# Side-chain replacements in an antibody Fv against a YtkA-like domain

The target is a YtkA-like domain-containing protein from Bradyrhizobium.

Target sequence: MRSAGYAWYLVTIAALAASPVTAQQPPLALHIHTEHAMFQVLISPGHVGTDSFVLQLMSGDGSLLPVKEATLTLSLPGRGIAPLARKATLGGDGYWHVADVPIPQPGRWHLRIDARTASQNITLEDDVEVPAR

Starting Fv, with each chain numbered sequentially: VH: EVQLVQSGAEVKKPGSSVKVSCKASGGSFRTDIFSWVRQAPGQGLEWMGAIFIIFGSTNYAQKFQGRVTITADESTSTAYMELSSLRSEDTAVYYCARSTAAGSYFQYWGQGTLVTVSS VL: NFMLTQPHSVSESPGKTVTISCTRSSGSIGKHAVQWYQQRPGSAPTTVIYENNKRPSGVPDRFSGSIDSSSNSASLTISGLKTEDEADYYCQSAQPGKYNRIFGGGTKLTVL

Backbone model:
């Protein structure tokens, strides 16, 4: 199952990690999981500059949350920079998108996602290391 | 060059299942999103669902929940849509459509696959 | 659930401007991104507008999209009409809490 797939996946990851030092980093993938919710985030291209975010918003059992509104908040703690908050758009592909997000410097950015359903608000947070170009 | 090439037309009986393939070439298969959209004869477009391949997660329209299964095979760069318990109103052209992480729109479309469900 | 209502057909002469409407039956048109698709006969659709008014790379700027909150509608505007613009056009929007992507019924554009 995952063990055999992970062994081959790890070999593939090692090959990706062996990409030329001058090559752009691959997109950043996050999995933010609690017993109550599971949010998955892809950040492209995944470095300083203008990035696009794609969000998959699930309950803890992996089923889709009936999200009506989602907001992405980014901050870089310790730099005196006000948090940047952006509303996500449910795209034509059925996933939540935040386009044209400026990430002006590298570092350990704090990412927060607020998802509102008819009955509750769900917040998940994680840190992500954003490399320079 | 990005291309999406779908499997050929199929004729099915009511109550059976169909599995349509969408072979992708070019681009970054793993980080892209593959959606399925159908169009009944003389009718408009209908979104069925999508797979976000890197996370292995799916998102289905409520109408198709429980009847549709969307999968992908990274080794062959192929997305699949399986629709079960077929009925005559499922007769349609089935399209795969591809979006990238950078955009919330379908940048590439397959040629379509006609599925005919006849008793 | 909601519907998107489009005119069945529109026609206009080459070089002129046409506007195709897309009226949402419930919920605010402005709260959910609107996409527009072009489908020539016998072909797969292509995207001409996403997120209300954005154009994919390669779509000419004579295609534009807009939202009118007072009529609860979106519009696709095509200026400088060319014979190659003759196609069916579909709008699409969502009700996020249900993950449904609803298309309008489509509009046949004839360029005379």
């Amino acid at each position: 199952m995952r063990s055999a797939g992970y062994a081959w996946y790890l070999v593939t990851i090692a090959a990706l990690a062996a990409s030329p030092v001058t090559a752009q980093q691959p997109p950043l993938a996050l999995h933010i999981h609690t017993e109550h919710a599971m949010f998955q985030v892809l950040i492209s291209p995944g470095h300083v500059g203008t990035d696009s975010f794609v969000l998959q918003l699930m309950s803890g059992d992996g089923s889709l949350l009936p999200v009506k509104e989602a907001t992405l908040t980014l901050s870089l703690p310790g730099r005196g920079i006000a948090p940047l908050a952006r509303k996500a758009t449910l795209g034509g592909d059925g996933y939540w998108h935040v386009a044209d997000v400026p990430i002006p410097q590298p570092g350990r950015w704090h990412l927060r996602i607020d998802a509102r359903t008819a009955s509750q608000n769900i917040t998940l947070e994680d840190d992500v290391e954003v490399p320079a170009r | 060059e990005v291309q999406l090439v779908q499997s050929g037309a199929e004729v099915k009986k009511p109550g059976s299942s169909v599995k349509v393939s969408c072979k992708a070439s070019g681009g970054s298969f793993r980080t892209d999103i593959f959606s399925w959209v159908r169009q009944a004869p003389g009718q408009g477009l209908e979104w069925m669902g999508a797979i976000f391949i890197i996370f292995g997660s799916t998102n289905y329209a409520q109408k198709f929940q429980g009847r549709v299964t969307i999968t992908a095979d990274e080794s062959t760069s192929t997305a699949y849509m399986e629709l079960s318990s077929l009925r005559s109103e499922d007769t349609a052209v089935y399209y795969c459509a591809r979006s990238t992480a950078a955009g919330s729109y379908f940048q590439y479309w397959g040629q379509g696959t006609l599925v005919t469900v006849s008793s | 659930n909601f519907m998107l209502t489009q005119p069945h057909s529109v026609s206009e002469s080459p070089g002129k401007t046409v506007t195709i409407s897309c009226t949402r039956s419930s919920g605010s048109i402005g709260k959910h991104a609107v996409q527009w698709y072009q489908q020539r006969p016998g072909s797969a659709p292509t995207t001409v507008i996403y997120e209300n008014n954005k154009r994919p790379s390669g779509v000419p700027d004579r295609f534009s999209g807009s939202i009118d909150s007072s009529s609860n509608s979106a519009s696709l505007t095509i200026s400088g009409l060319k014979t190659e613009d003759e196609a069916d056009y579909y709008c699409q929007s969502a009700q996020p809490g249900k993950y449904n992507r609803i298309f309008g019924g489509g509009t046949k554009l004839t360029v005379l």

All structures and binding outcomes here are computed predictions, so experiments could tell a different story.

## Round 1: light Y99M

Binding-wise, the light Y99M variant is predicted to be essentially unchanged. The tyrosine in CDR-L3 rests against target L64, while methionine finds no lasting partner. Light A94 meanwhile picks up target L90, so either the tyrosine contact is worth little or the new one offsets its loss. The starting Fv remains the working design.

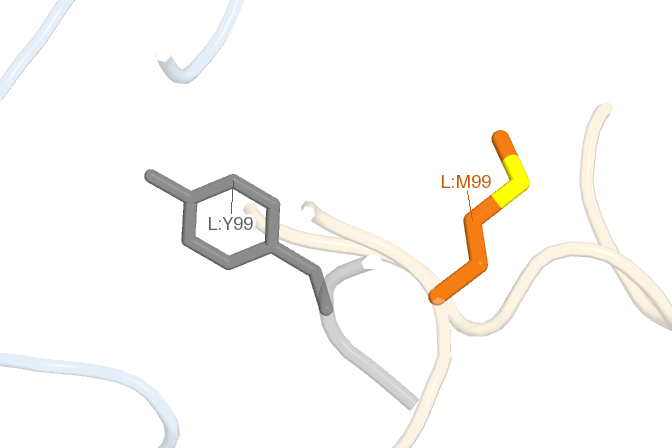
Light Y99M, with the old binder laid onto the new pose, the old side chain gray and the new one orange; target residues, blue in close-ups, are too distant to appear here. In every panel, a dashed line is a polar contact in that particular model; the description keeps to bonds found in a majority of the models.

## Round 2: light A94K

Predicted engagement of the target falls sharply with light A94K. This CDR-L3 alanine only grazes target L90, and with lysine the Fv cannot be placed reliably on the target. A long, charged side chain probably fits badly beside that leucine, so alanine stays.

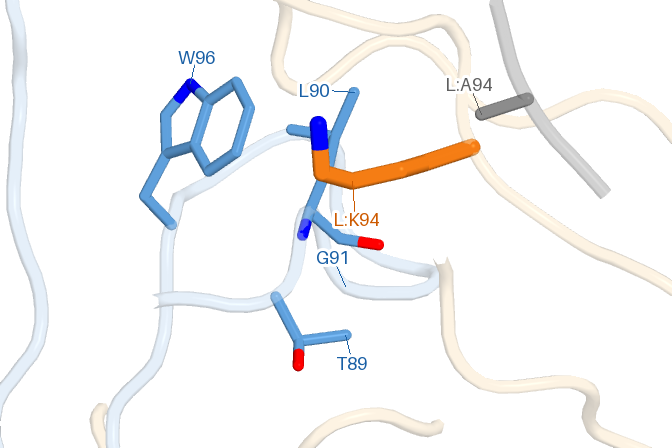
Light A94K laid onto the earlier design's pose, with target T89, L90, G91 and W96.

## Round 3: light E51Y

It seems from the prediction that light E51Y binds far less strongly than the working design. The CDR-L2 glutamate lies against target T89, whereas the tyrosine variant has no dependable binding geometry. The ring may be too bulky for this spot, or the lost charge may matter. Glutamate is retained.

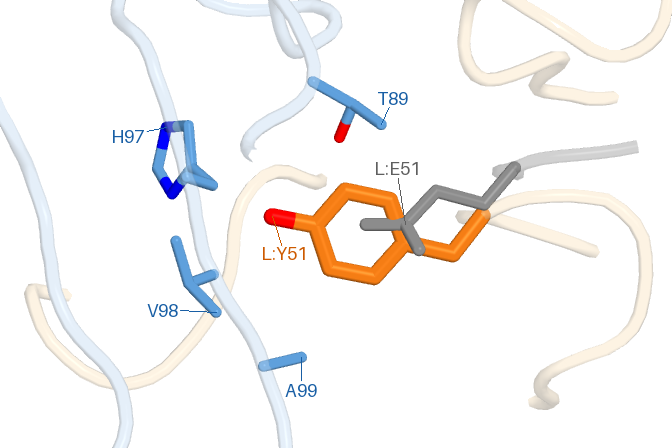
Light E51Y with target T89, H97, V98 and A99.

## Round 4: heavy S104Y

In this model, heavy S104Y appears to leave the Fv much worse at binding. The CDR-H3 serine touches target H97 and forms a backbone-to-backbone hydrogen bond with target G92. The variant gives no trustworthy complex to inspect, but a large ring plausibly keeps the two backbones from meeting. Serine stays.

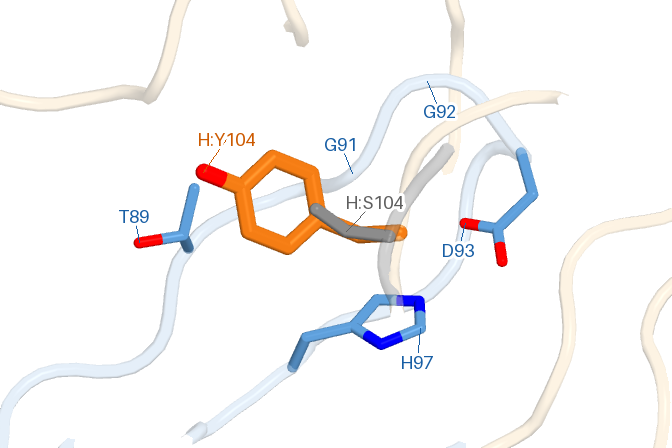
Heavy S104Y laid onto the earlier design's pose, with target T89, G91, G92, D93 and H97.

## Round 5: heavy S35D

Heavy S35D produces looser predicted binding than the working design. The CDR-H1 serine just reaches target D93, and aspartate holds no consistent contact. The hydrogen bond from heavy S104 to target G92 disappears, as does the contact of light E51 with target T89, although light Y99 gains target D93 and G94. Repulsion between the two aspartates could be shifting the interface. The replacement is dropped.

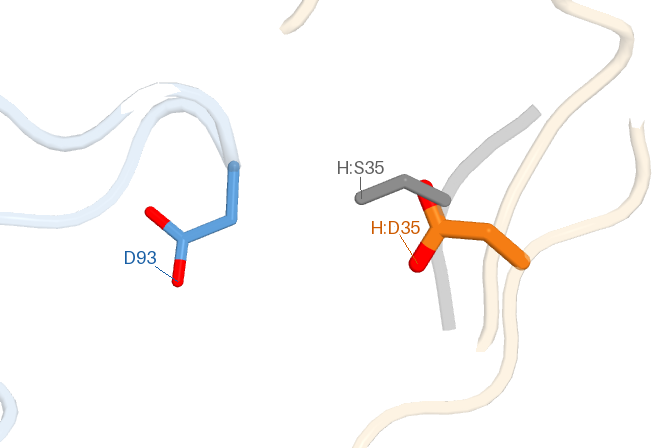
Heavy S35D with target D93.

## Round 6: heavy S35K/F106K and light K54L

Heavy S35K/F106K with light K54L yields an Fv expected to grip the target far less firmly. Beforehand, heavy F106 in CDR-H3 covers target G92 and D93, heavy S35 brushes that same aspartate, and light K54 in CDR-L2 has no stable contact. Afterwards, the binding arrangement is uncertain.

Lysines near an aspartate might look attractive, but burying charges and giving up aromatic packing can both be costly. No single replacement can be blamed, and none is kept.

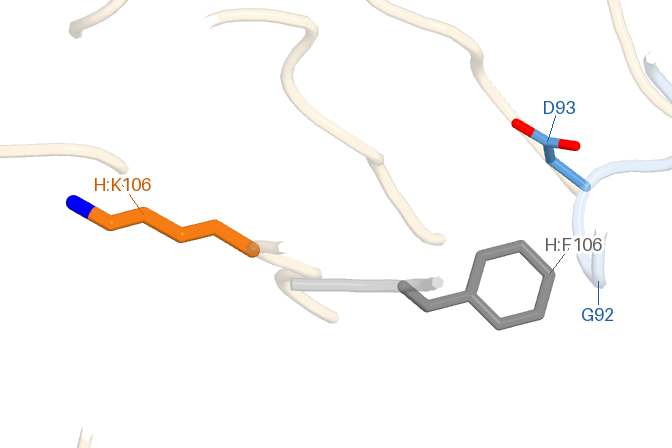
Heavy F106K laid onto the earlier design's pose, with target G92 and D93.

## Round 7: light N100G

In terms of predicted binding, light N100G is an improvement. Neither residue at this CDR-L3 position stays in touch with the target, so the contacts do not explain the gain. Glycine allows unusual backbone angles and may help the loop settle. The working design now carries light G100.

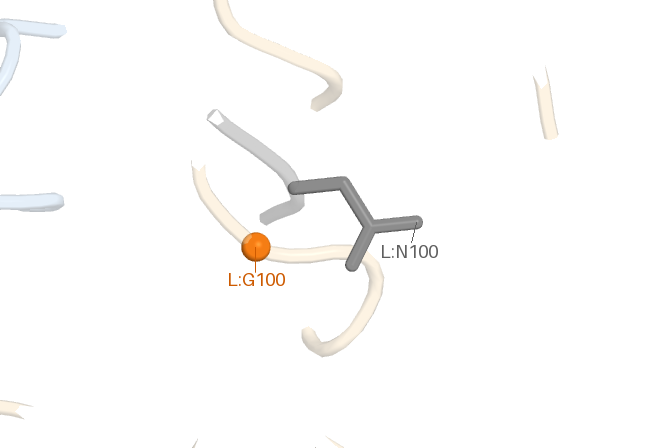
Light N100G, with no target residue near enough to draw.

## Round 8: heavy I54L

Modelled engagement wanes with heavy I54L. Isoleucine in CDR-H2 skims target A29 and L42, while leucine sits more fully against L42 alone. That closer contact does not account for the decline, though the beta-branched isoleucine may support the loop's shape better. Isoleucine remains.

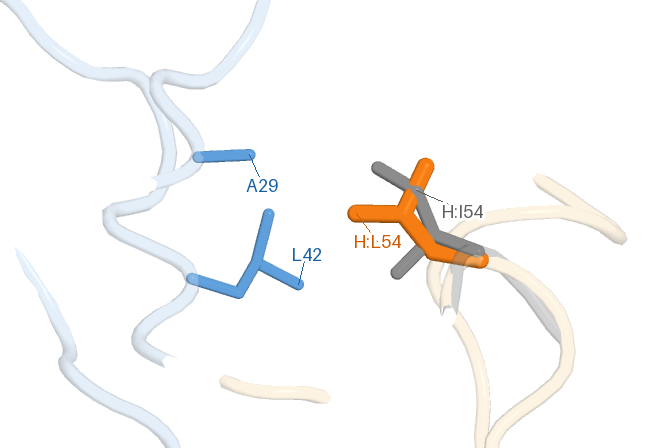
Heavy I54L with target A29 and L42.

## Round 9: heavy F55Y/N59Q and light R101L

The variant combining heavy F55Y/N59Q and light R101L seems, as computed, to bind more strongly than the working design. Heavy F55 in CDR-H2 lies across target A29, Q40, V41 and L42. Tyrosine keeps the Q40 contact and hydrogen-bonds to the backbone of target L30 and V41, a natural job for its added hydroxyl. Heavy Q59, in the same loop, touches target L64 as the asparagine does.

In CDR-L3, light R101 lies against target G92 and G94 going into this round, and leucine meets target D93 instead. Heavy S104 adds a backbone-to-backbone hydrogen bond with target D93, light Q35 and Q92 reach target G92, and heavy I33 loses target D93. All three replacements carry forward, though this round cannot apportion the credit.

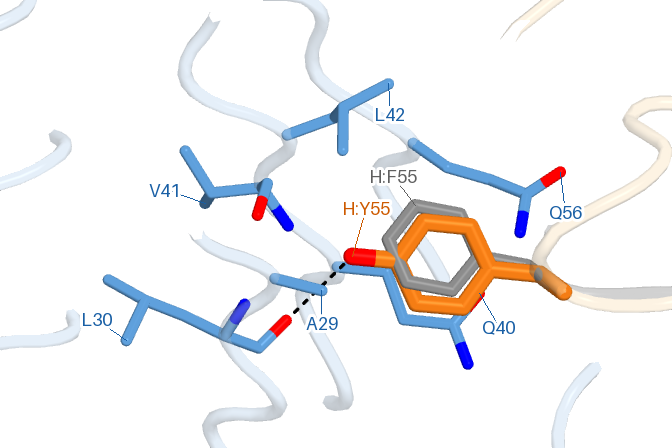
Heavy F55Y with target A29, L30, Q40, V41, L42 and Q56.

## Round 10: light H32Y

In this model, light H32Y leaves the Fv about as good at binding as before. The CDR-L1 histidine contacts target L90, and tyrosine extends to target W96 as well. Touching more hydrophobic surface brings no evident benefit here, so the working design keeps histidine.

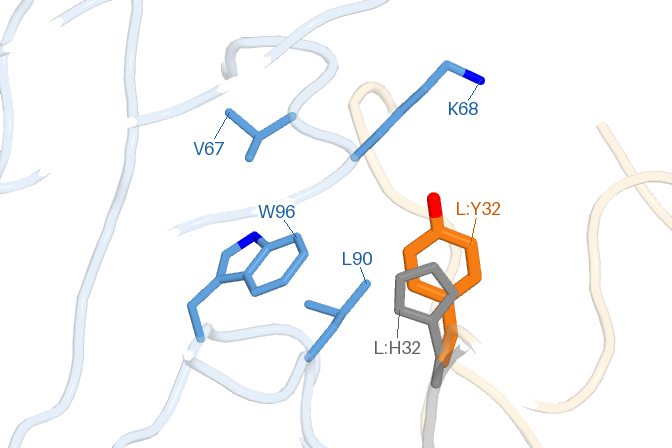
Light H32Y with target V67, K68, L90 and W96.

## Round 11: heavy Q59V

Compared with the working design, heavy Q59V produces much looser computed binding. Both side chains lean on target L64, but light Q92 loses its contact with target G92. That small difference hardly explains so large a drop. The position may prefer a polar amide to a beta-branched hydrophobe, and valine is not adopted.

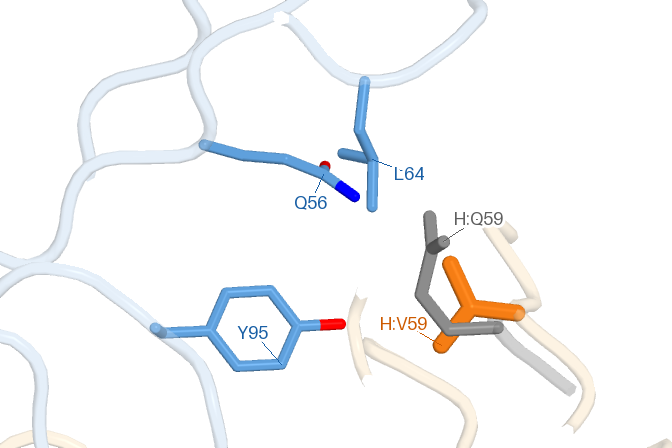
Heavy Q59V with target Q56, L64 and Y95.

## Round 12: light A33G

Light A33G yields a binder predicted to hold the target less firmly. The CDR-L1 alanine lightly touches target T89 and L90, and glycine lets go of both. Light Q92 and Y99 lose target G92 and G94 respectively, while light H32 gains target W96 and light P96 gains target L90. The methyl group may help seat the light-chain loops, and alanine stays.

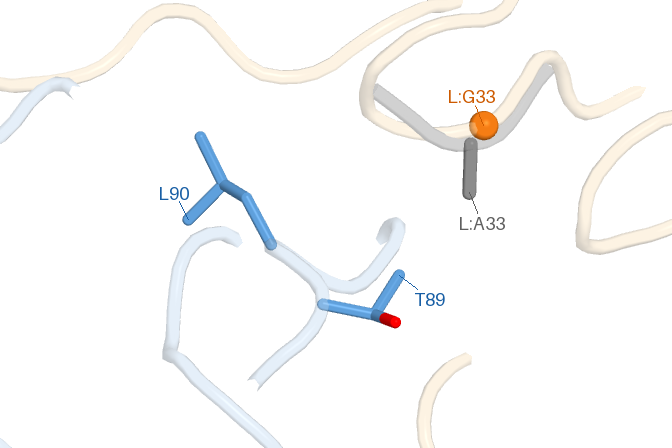
Light A33G with target T89 and L90.

## Round 13: heavy Y55Q

Binding-wise, heavy Y55Q is predicted to be severely impaired. Glutamine hydrogen-bonds to target Q40 and touches target M58, but gives up the tyrosine's bonds to the backbone of target L30 and V41. Nearby, heavy F52 loses target L42, and heavy S57 loses its hydrogen bond to target Q56.

Heavy I33 and light Y99 gain target D93, and light A33 forms a backbone hydrogen bond with target L90, apparently without compensating. A flexible amide seems a poor substitute for a ring that helps position CDR-H2. Tyrosine is retained.

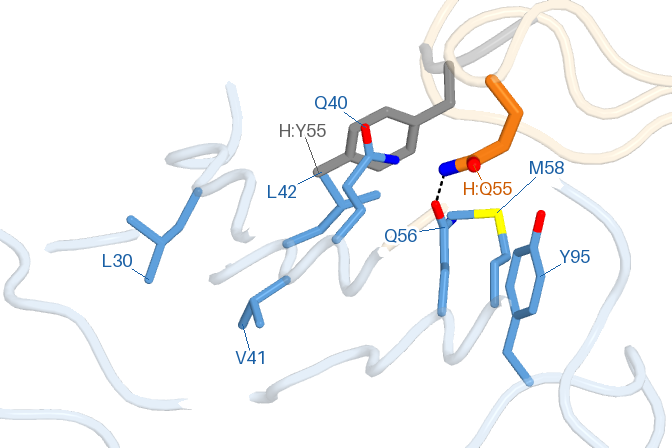
Heavy Y55Q with target L30, Q40, V41, L42, Q56, M58 and Y95.

## Round 14: heavy I33Y

Computed engagement weakens with heavy I33Y. The CDR-H1 isoleucine contacts target Y95. Tyrosine keeps that contact and adds target V54 and D93, including a hydrogen bond to the aspartate. Heavy S57 also gains a hydrogen bond to target Q40, and heavy A101 reaches target L42.

However, heavy S99 loses both its hydrogen bond and its packing with target D93. The ring may be displacing a better partner for that aspartate, and the working design keeps isoleucine.

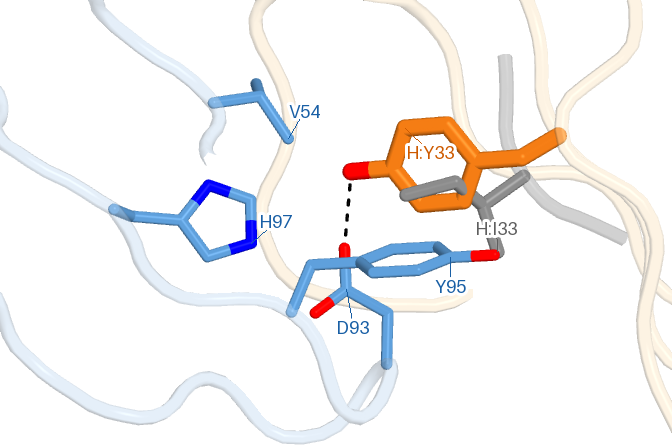
Heavy I33Y with target V54, D93, Y95 and H97.

## Round 15: heavy G103Y

The heavy G103Y variant seems to bind more strongly than the working design in the prediction. The CDR-H3 glycine hydrogen-bonds through its backbone to target H97, whereas tyrosine only brushes target D93 and H97. Heavy A101 now supplies a backbone bond to that histidine and contacts target V54, and heavy F52 reaches target Q56. The benefit therefore looks indirect, perhaps through a reshaped loop. Heavy Y103 is carried forward.

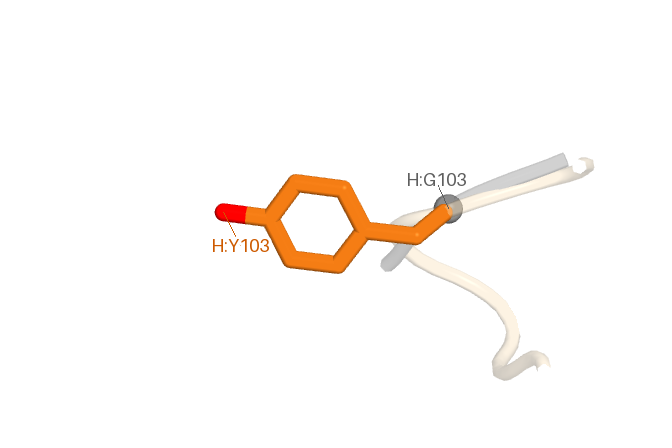
Heavy G103Y, with no target residue close enough to be shown.

## Round 16: heavy Q59N

In this model, heavy Q59N appears to make the Fv better at binding. Restoring the original asparagine preserves the contact with target L64 and adds a hydrogen bond to target Y95, presumably because the shorter side chain places its amide better. This suggests that the gain in round 9 comes from one or both of the other replacements. Asparagine rejoins the working design.

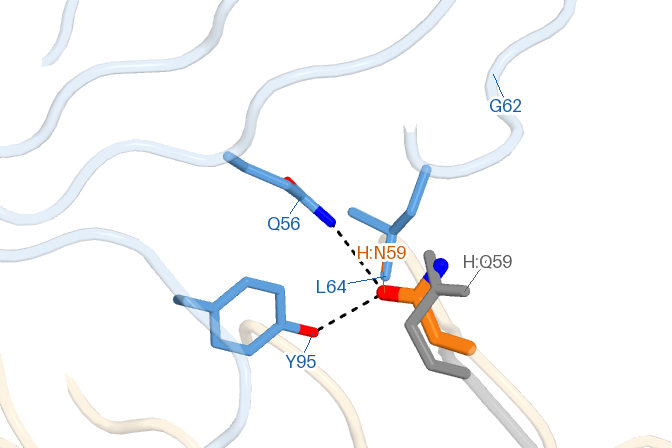
Heavy Q59N with target Q56, G62, L64 and Y95.

## Round 17: heavy A102G

Heavy A102G produces looser modelled binding than the working design. The CDR-H3 alanine has only a glancing contact with target S52, and glycine is similarly marginal against target S44 and S52. The losses lie elsewhere: heavy A101 leaves target S52 and V54, and heavy F52 leaves target Q56. Extra flexibility may unsettle the loop, so alanine stays.

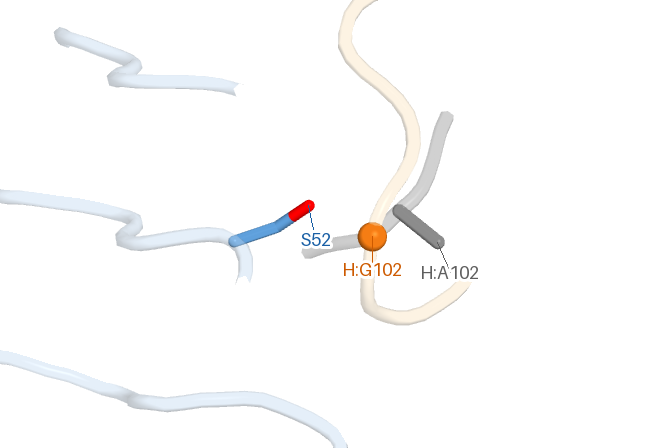
Heavy A102G, with the old binder laid onto the new pose and target S52 drawn.

## The resulting design

The best design is the working design from round 16, which carries heavy F55Y/G103Y and light N100G/R101L. It is predicted to bind far better than the starting Fv, and its interface is modelled with confidence.

Final sequences: VH: EVQLVQSGAEVKKPGSSVKVSCKASGGSFRTDIFSWVRQAPGQGLEWMGAIFIIYGSTNYAQKFQGRVTITADESTSTAYMELSSLRSEDTAVYYCARSTAAYSYFQYWGQGTLVTVSS VL: NFMLTQPHSVSESPGKTVTISCTRSSGSIGKHAVQWYQQRPGSAPTTVIYENNKRPSGVPDRFSGSIDSSSNSASLTISGLKTEDEADYYCQSAQPGKYGLIFGGGTKLTVL

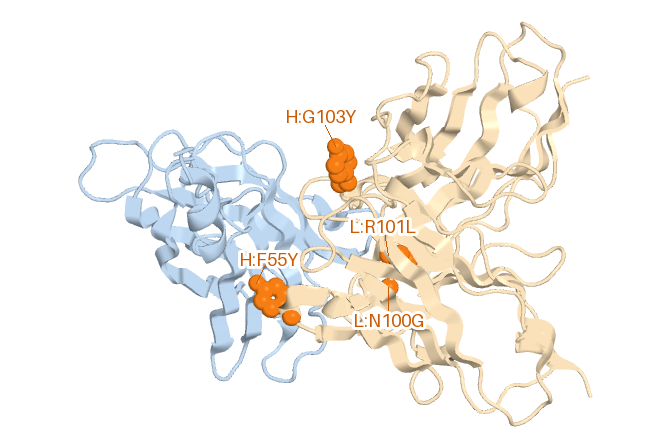
The whole final complex, with the target pale blue, the binder pale orange and the side chains that differ from the start as orange spheres.

## What this target wants from a binder

Along the target's strands, the predictions favor aromatic residues and well-placed hydrogen bonds from CDR-H2. Heavy F52 covers target L42, V54 and Q56, while heavy Y55 bonds to the backbone of target L30 and V41. Short polar side chains complete the patch, with heavy S57 bonding to target Q56 and heavy N59 to target Y95. Isoleucine is preferred over the alternatives tried at heavy 33 and 54.

Around target G92 and D93, the favored design uses uncharged partners. Heavy S99 bonds to the aspartate, heavy S104 and light Q92 bond to the target backbone, and heavy F106 and light L101 provide packing. Next door, light E51 meets target T89, and light H32, A94 and P96 surround target L90.

Positions with little direct contact also count, probably through loop shape. The predictions favor glycine at light 100, tyrosine at heavy 103, and alanine over glycine at light 33 and heavy 102. They argue against tyrosine at heavy 33, heavy 104 or light 51, lysine at light 94, aspartate at heavy 35, glutamine at heavy 55 and valine at heavy 59. The combination that puts two lysines near target D93 is also one to avoid.